# Reading the interface between a minibinder and AmpD

A lysine sits directly after an arginine in one loop of AmpD, giving that part of the site a distinctly positive character. This protein, the 1,6-anhydro-N-acetylmuramyl-L-alanine amidase of Gammaproteobacteria, is our target, and the binder is a helical miniprotein of 66 residues.

Target sequence: MDIENHLLTNSKFLKSPNFSERKDSIDLIIIHCISLPEGSYANNNVADFFLNKLNFNEHVSFESLRNIKVSAHLFIDRSGEVIQFVPFDKCAWHAGKSEFMGKKNCNDFSIGIELEGTVNQEYEDIQYRKLKEIVDLLIKQYEIKHVVGHKDVAPNRKLDPGTKFDWGKILSS

Starting binder: METVREEFFRMFREYAEADYHPDANPDRDPVELRRQVLAFIDREATPAEKEEFRSLVGLFRRGAFF

Here is the predicted structure of the unmutated complex.
């Protein structure tokens, strides 16, 4: 696995319309979790959501999503398959109202990586292996200074990736 | 007339939009909107509706939708 033209090599790329131009250099990775519906895996709903193709009538929990346009750079499913939605040099819309070390609007200077899961469930070993490989590549390519959770940039709003996320599996050098 | 369910989802969508699109509503605080949604649930919902509506509000904190 490598990075060419701000895209992972040998990974599926499904270009999301939900991106903007960056105003800052990249120095932060933000780890998230997502599943649609929560705890439901091995479906297309997350990708459809990031592509503006979600069927909002499929589940009652999707009703609140109708007016929301979001994306992440990467999604890593429970089997370790990786989808990229936004080139790394473009701003994905993943952090919402956020701040890190006094700097607001974390989308502008971060890469967003979504793990298929919930805050209440452990992630799969294959997800950690893929995430570690990707994080190490990104640190080298973009001089990433910090890798944090969504909760760390939105502490009163968000809980992801949750207390079951093992930071030791990706931050050990 | 909006039903309790219809009004809940209208308020919930406003909260969700403020949470993920802060520039669209710069004067809105998503933490405060969540409190307003929870207060509405306490005041207006049946016991069964309270269980459903509170579960949906909790999803945003857990990151299930971003």
């Amino acid at each position: 696995m490598d990075i060419e033209n701000h895209l992972l090599t040998n990974s599926k790329f499904l270009k999301s319309p939900n991106f903007s131009e960056r105003k800052d250099s990249i120095d932060l990775i933000i780890i998230h979790c997502i599943s649609l519906p929560e705890g439901s895996y091995a479906n297309n709903n997350v990708a459809d959501f990031f592509l503006n193709k979600l069927n909002f009538n499929e589940h009652v929990s999707f009703e609140s999503l109708r007016n929301i346009k979001v994306s992440a750079h990467l999604f890593i499913d429970r089997s370790g398959e990786v989808i990229q939605f936004v080139p790394f040099d473009k701003c994905a819309w993943h952090a919402g109202k956020s701040e890190f070390m006094g700097k607001k609007n974390c989308n502008d200077f971060s890469i967003g990586i979504e793990l298929e899961g919930t805050v209440n469930q452990e992630y799969e070993d294959i997800q950690y292996r893929k995430l570690k490989e990707i994080v190490d590549l990104l640190i080298k390519q973009y001089e990433i200074k910090h890798v944090v959770g969504h909760k760390d940039v939105a502490p009163n709003r968000k809980l992801d990736p949750g207390t079951k996320f093992d930071w030791g599996k990706i931050l050990s050098s | 007339m909006e039903t309790v369910r219809e009004e809940f989802f209208r308020m919930f969508r406003e909260y969700a939009e403020a949470d993920y699109h802060p520039d669209a509503n710069p004067d809105r605080d998503p933490v405060e909107l969540r409190r307003q949604v929870l207060a509405f649930i306490d005041r207006e919902a049946t016991p069964a509706e309270k269980e459903e509506f509170r579960s949906l509000v909790g999803l945003f904190r857990r990151g299930a939708f971003f």

Every structure here is a model, and every verdict on binding is a prediction drawn from it rather than a measurement. Each variant is made from the incumbent, the best design so far, and compared with it. Substitutions are always in the binder.

## The end of helix 1 and its neighbours

We begin with Y20->A in helix 1. The starting design cannot be placed reliably on the target, so the tyrosine has no contacts we can describe. Predicted binding is much stronger, and this variant becomes the incumbent. A20 rests against target I68, which suggests that a methyl group fits where a phenol ring is too bulky.

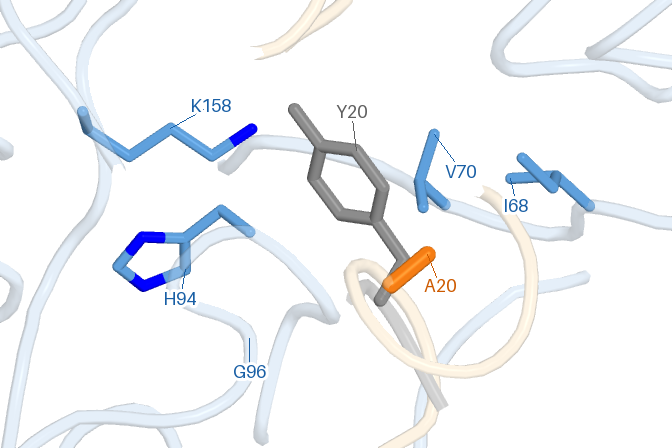
Y20->A, with the old side chain in gray, the new one in orange, and target I68, V70, H94, G96 and K158 in blue. These views use one predicted model apiece and draw its polar contacts as dashes; a bond that most other predictions lack is treated as absent in the text.

The next variant combines E17->D in helix 1 with R61->M in helix 3. Binder E17 touches and hydrogen-bonds to target N67. Binder R61 hydrogen-bonds to the backbone of target N156 and lies against target L159, pairing with its backbone. The result is weaker predicted binding. D17 only grazes target N67 and I68, while M61 keeps just the backbone pairing. Either loss could be responsible.

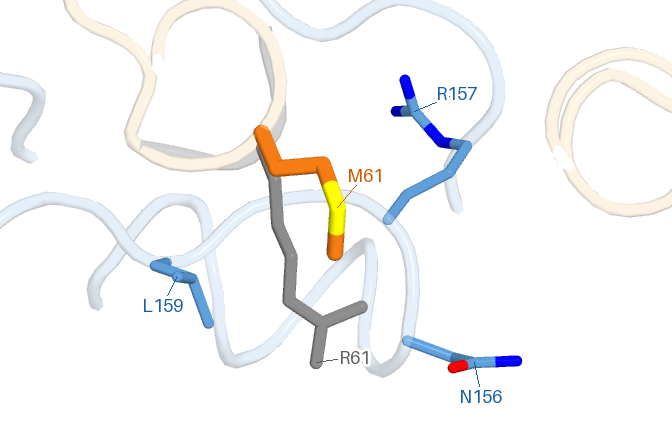
R61->M beside target N156, R157 and L159.

F9->Y adds a hydroxyl to a helix 1 ring that leans on target E63. Predicted binding is essentially unchanged, and the incumbent keeps F9. The tyrosine makes the same contact, so its hydroxyl seems to add little. Elsewhere, binder R13 forms a salt bridge with target E63 and binder F60 meets target L65, without net benefit.

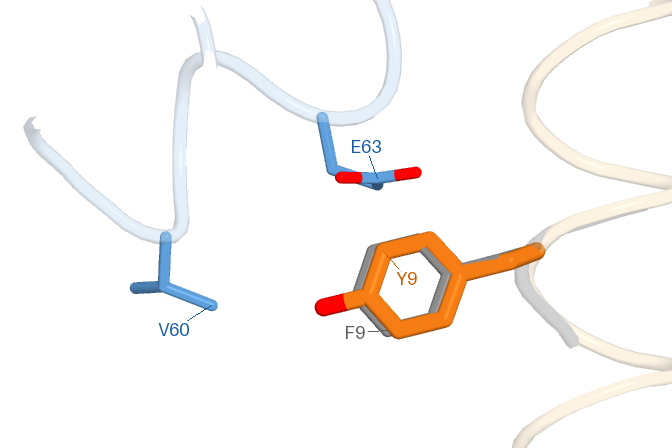
F9->Y with target V60 and E63.

D19->Y replaces a helix 1 aspartate that forms salt bridges with target R157 and K158, the basic pair in the loop. The variant is predicted to bind much more weakly. Y19 lies against target K97 and R157 and makes a backbone hydrogen bond with K97, while binder E17 loses target N67 and binder P30 loses K97. Aromatic packing is probably a poor replacement for charge pairing here.

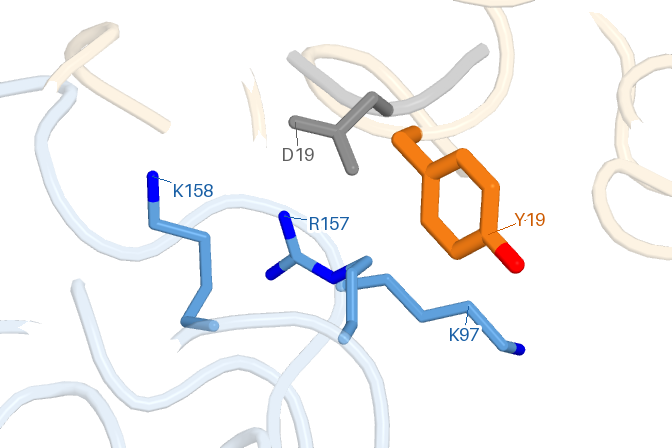
D19->Y among target K97, R157 and K158.

## Where helix 1 turns into a loop

H21->W enlarges a loop residue that touches target K69 and hydrogen-bonds to its backbone. Predicted binding weakens. The tryptophan keeps both interactions and also reaches target N67 and I68, while binder D29 gains a salt bridge with target K97. These contacts do not explain the decline.

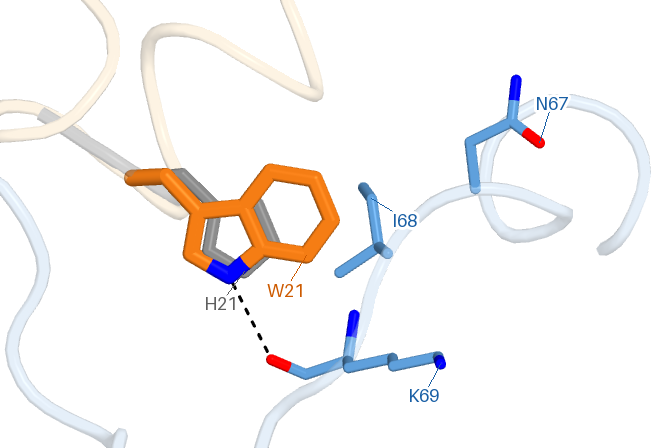
H21->W alongside target N67, I68 and K69.

H21->Y puts a different ring in place of the same histidine at target K69. This too gives weaker predicted binding. Y21 holds the backbone hydrogen bond but rests on target I68, and packing is lost between binder E17 and target N67 and between binder F60 and I68. Both larger rings may be awkward to accommodate in this loop.

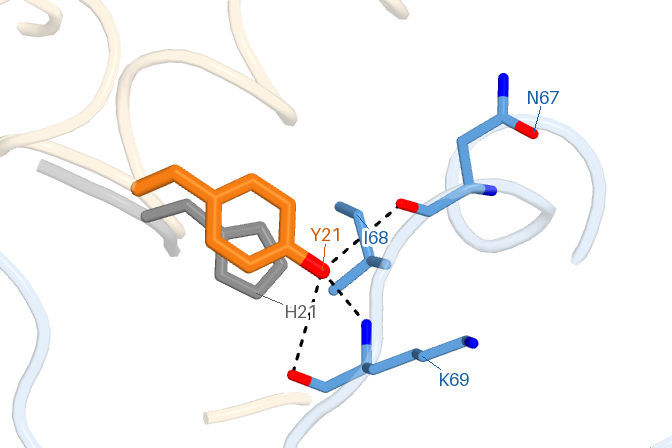
H21->Y near target N67, I68 and K69.

A20->G removes the methyl group that touches target I68. Predicted binding is weaker, so alanine stays. The glycine merely brushes target V70, although binder F66 now reaches I68. Alanine probably offers a balance: it is far smaller than tyrosine, yet supplies packing and helix stability that glycine lacks.

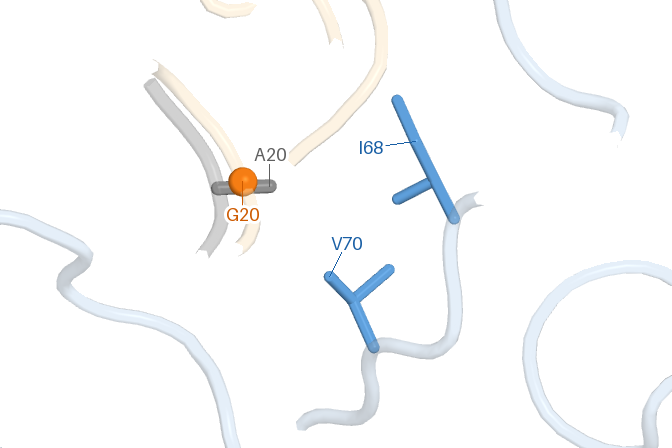
A20->G with target I68 and V70.

## Helices 1 and 3 across the site

D19->A and R61->P come together, changing the residue that bridges to target R157 and K158 and the one that bonds to target N156 and L159. Predicted binding is far weaker, and no dependable arrangement of the complex emerges. Alanine has no charge, while proline lacks a backbone NH and can distort a helix. Both are plausible causes, and this variant cannot separate them.

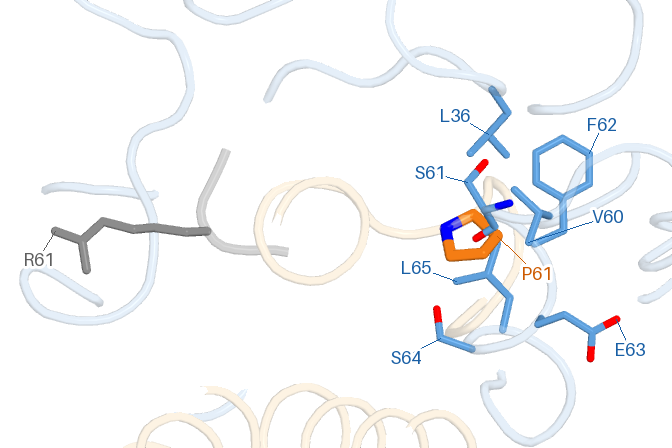
R61->P, with the variant overlaid on the incumbent's pose and target L36 and V60 through L65 drawn.

L56->F changes a helix 3 leucine that sits against target S61. The model predicts weaker binding. F56 touches both V60 and S61 of the target, and binder R13 gains a salt bridge with target E63. The ring may fit less comfortably than leucine, though the contacts reveal no clear penalty.

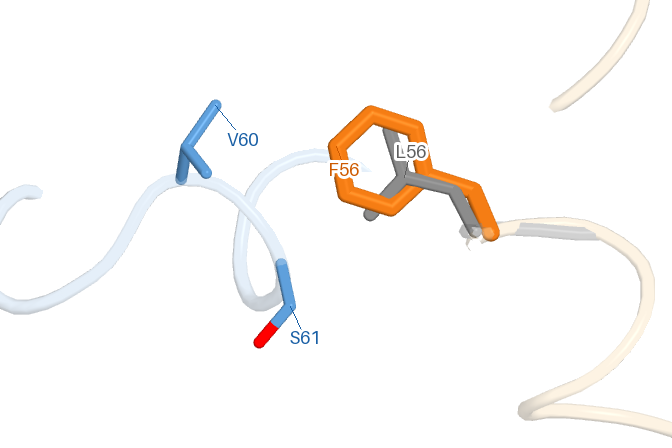
L56->F next to target V60 and S61.

D19->F places a nonpolar ring where the aspartate pairs with target R157 and K158. Predicted binding becomes much weaker, and the binder's placement is too uncertain to read contacts from. Together with the tyrosine and alanine variants, this points to a need for negative charge at binder position 19.

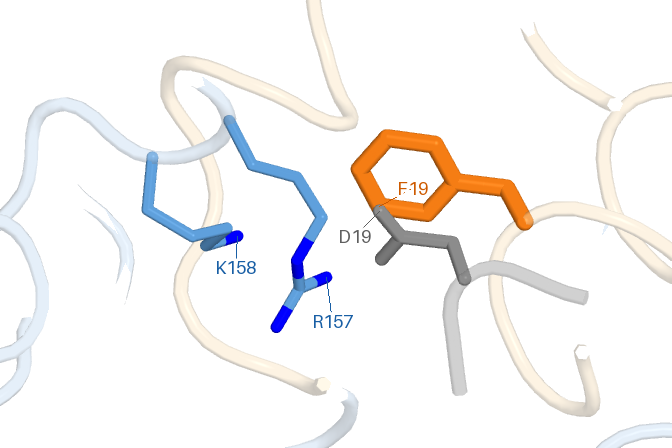
D19->F with target R157 and K158.

## Helix 3 and the C-terminal tail

L56->F returns, now with A64->E in the tail. Binder L56 touches target S61, while binder A64 rests on target E38 and shares a backbone hydrogen bond with target S35. The pair makes predicted binding much weaker. F56 again meets target V60 and S61, but E64 loses both of alanine's contacts and only skims target L36. Since L56->F alone costs less, the glutamate probably adds harm, perhaps through crowding or repulsion from target E38.

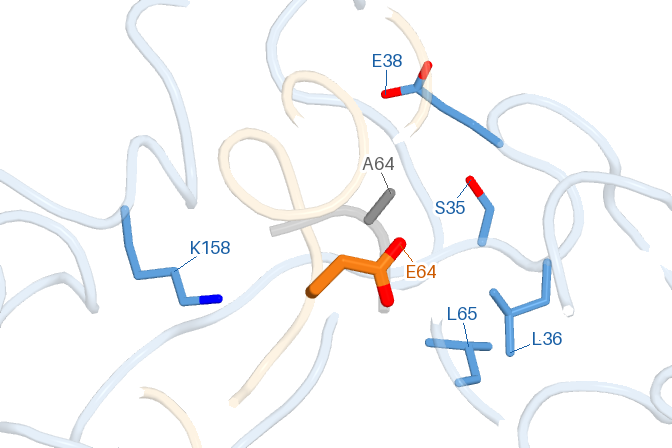
A64->E amid target S35, L36, E38, L65 and K158.

S55->Y alters a helix 3 serine that has no consistent partner on the target. Predicted binding is stronger, and the new incumbent carries Y55 along with A20. The tyrosine hydrogen-bonds to target E38. Its ring presumably carries a hydroxyl across a gap that serine is too short to span.

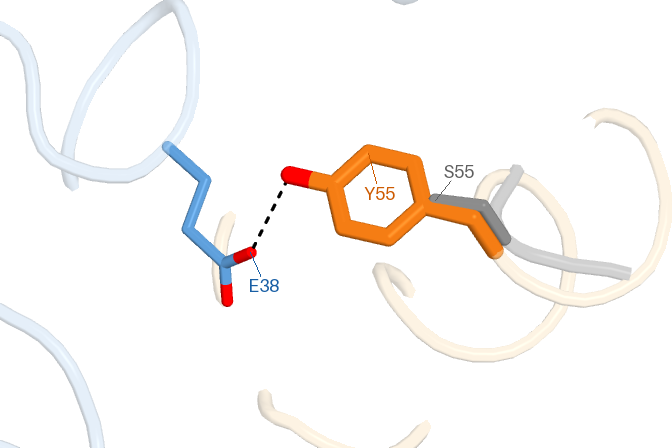
S55->Y and target E38.

The next variant joins R62->E in helix 3 with F65->Y in the tail. Binder R62 forms a salt bridge with target E38 and touches target V119, while binder F65 nestles against target L36, S61 and L65. Much weaker binding is predicted. E62 gives up both partners for target L159, whereas Y65 keeps its packing and adds hydrogen bonds to target S61. Charge reversal near target E38 is the likelier cause, although neither substitution is tested alone.

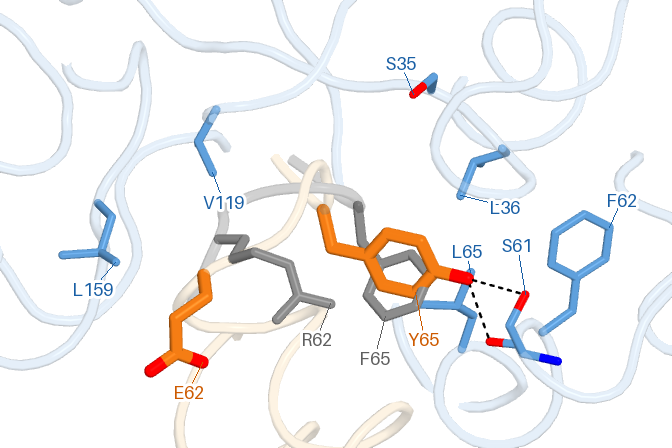
F65->Y and R62->E, with target residues including L36, S61, L65, V119 and L159.

L56->A with R62->Y shortens the leucine at target S61 and replaces the arginine at target E38 and V119. Predicted binding is far weaker, leaving no trustworthy model of the complex. Lost packing and a lost salt bridge may both contribute, in unknown proportions.

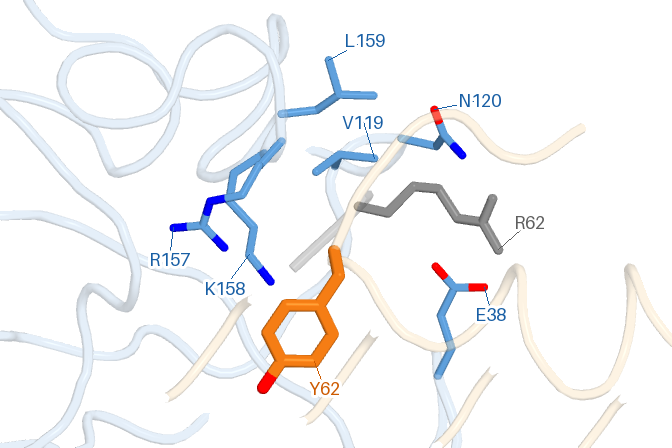
R62->Y, with the variant superimposed on the incumbent's pose and target E38, V119, N120 and R157 through L159 drawn.

F66->G strips the side chain from the binder's terminal residue, which lies against target V70. This weakens predicted binding. G66 makes only glancing contact with target H32, H94, E114 and H150, and binder F65 trades target L36 and S61 for target F49. The terminal ring probably both fills space and helps position its neighbour.

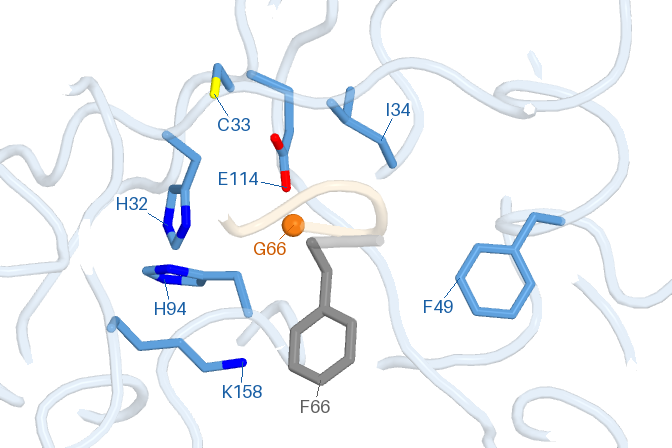
F66->G, with target residues including H32, F49, H94 and E114.

## The face of helix 1 and the adjoining loop

F12->L and H21->Q are made together. Binder F12 rests on target S64, and in the current incumbent H21 touches target I68 and hydrogen-bonds to the backbone of target K69. Predicted binding strengthens, and both substitutions are kept. L12 and Q21 preserve those contacts. Binder E17 gains target I68 and binder L56 gains target V60, while binder F60 loses I68. Slimmer side chains may let the surfaces settle together, but neither substitution can be credited alone.

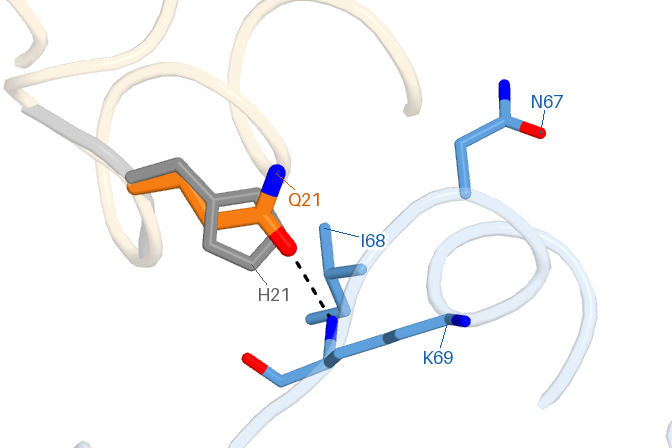
H21->Q beside target N67, I68 and K69.

## The whole interface

The best design in the series carries F12->L, Y20->A, H21->Q and S55->Y. Its interface is modelled with confidence, and its predicted binding is much stronger than that of the start.

Final binder: METVREEFFRMLREYAEADAQPDANPDRDPVELRRQVLAFIDREATPAEKEEFRYLVGLFRRGAFF

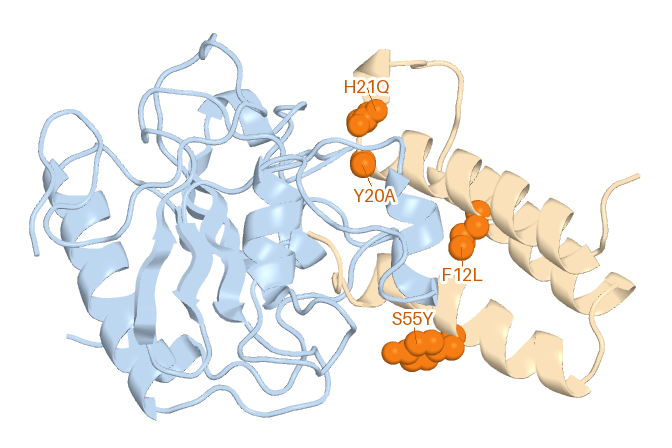
The final complex, with the target in pale blue, the binder in pale orange, and side chains that differ from the start as orange spheres.

Around helix 1, the predictions favor an acidic residue at binder position 19, facing target R157 and K158, and a small alanine at 20, against target I68. Position 21 hydrogen-bonds to the backbone of target K69, and glutamine does well there when paired with leucine at 12. Glutamate at 17 reaches target N67 better than aspartate does.

Around target E38, they favor a long hydrogen-bond donor at binder position 55 and, on the evidence of paired substitutions, a positive residue at 62 and a small neutral one at 64. Leucine at 56 and phenylalanines at 65 and 66 supply nonpolar packing, while binder R61 pairs with the backbone of target L159.

The predictions argue against removing the charge at binder position 19, placing acids near target E38, putting glycine at 20 or 66, and introducing large aromatic rings at 20, 21 or 56, even where such a ring touches more of the target.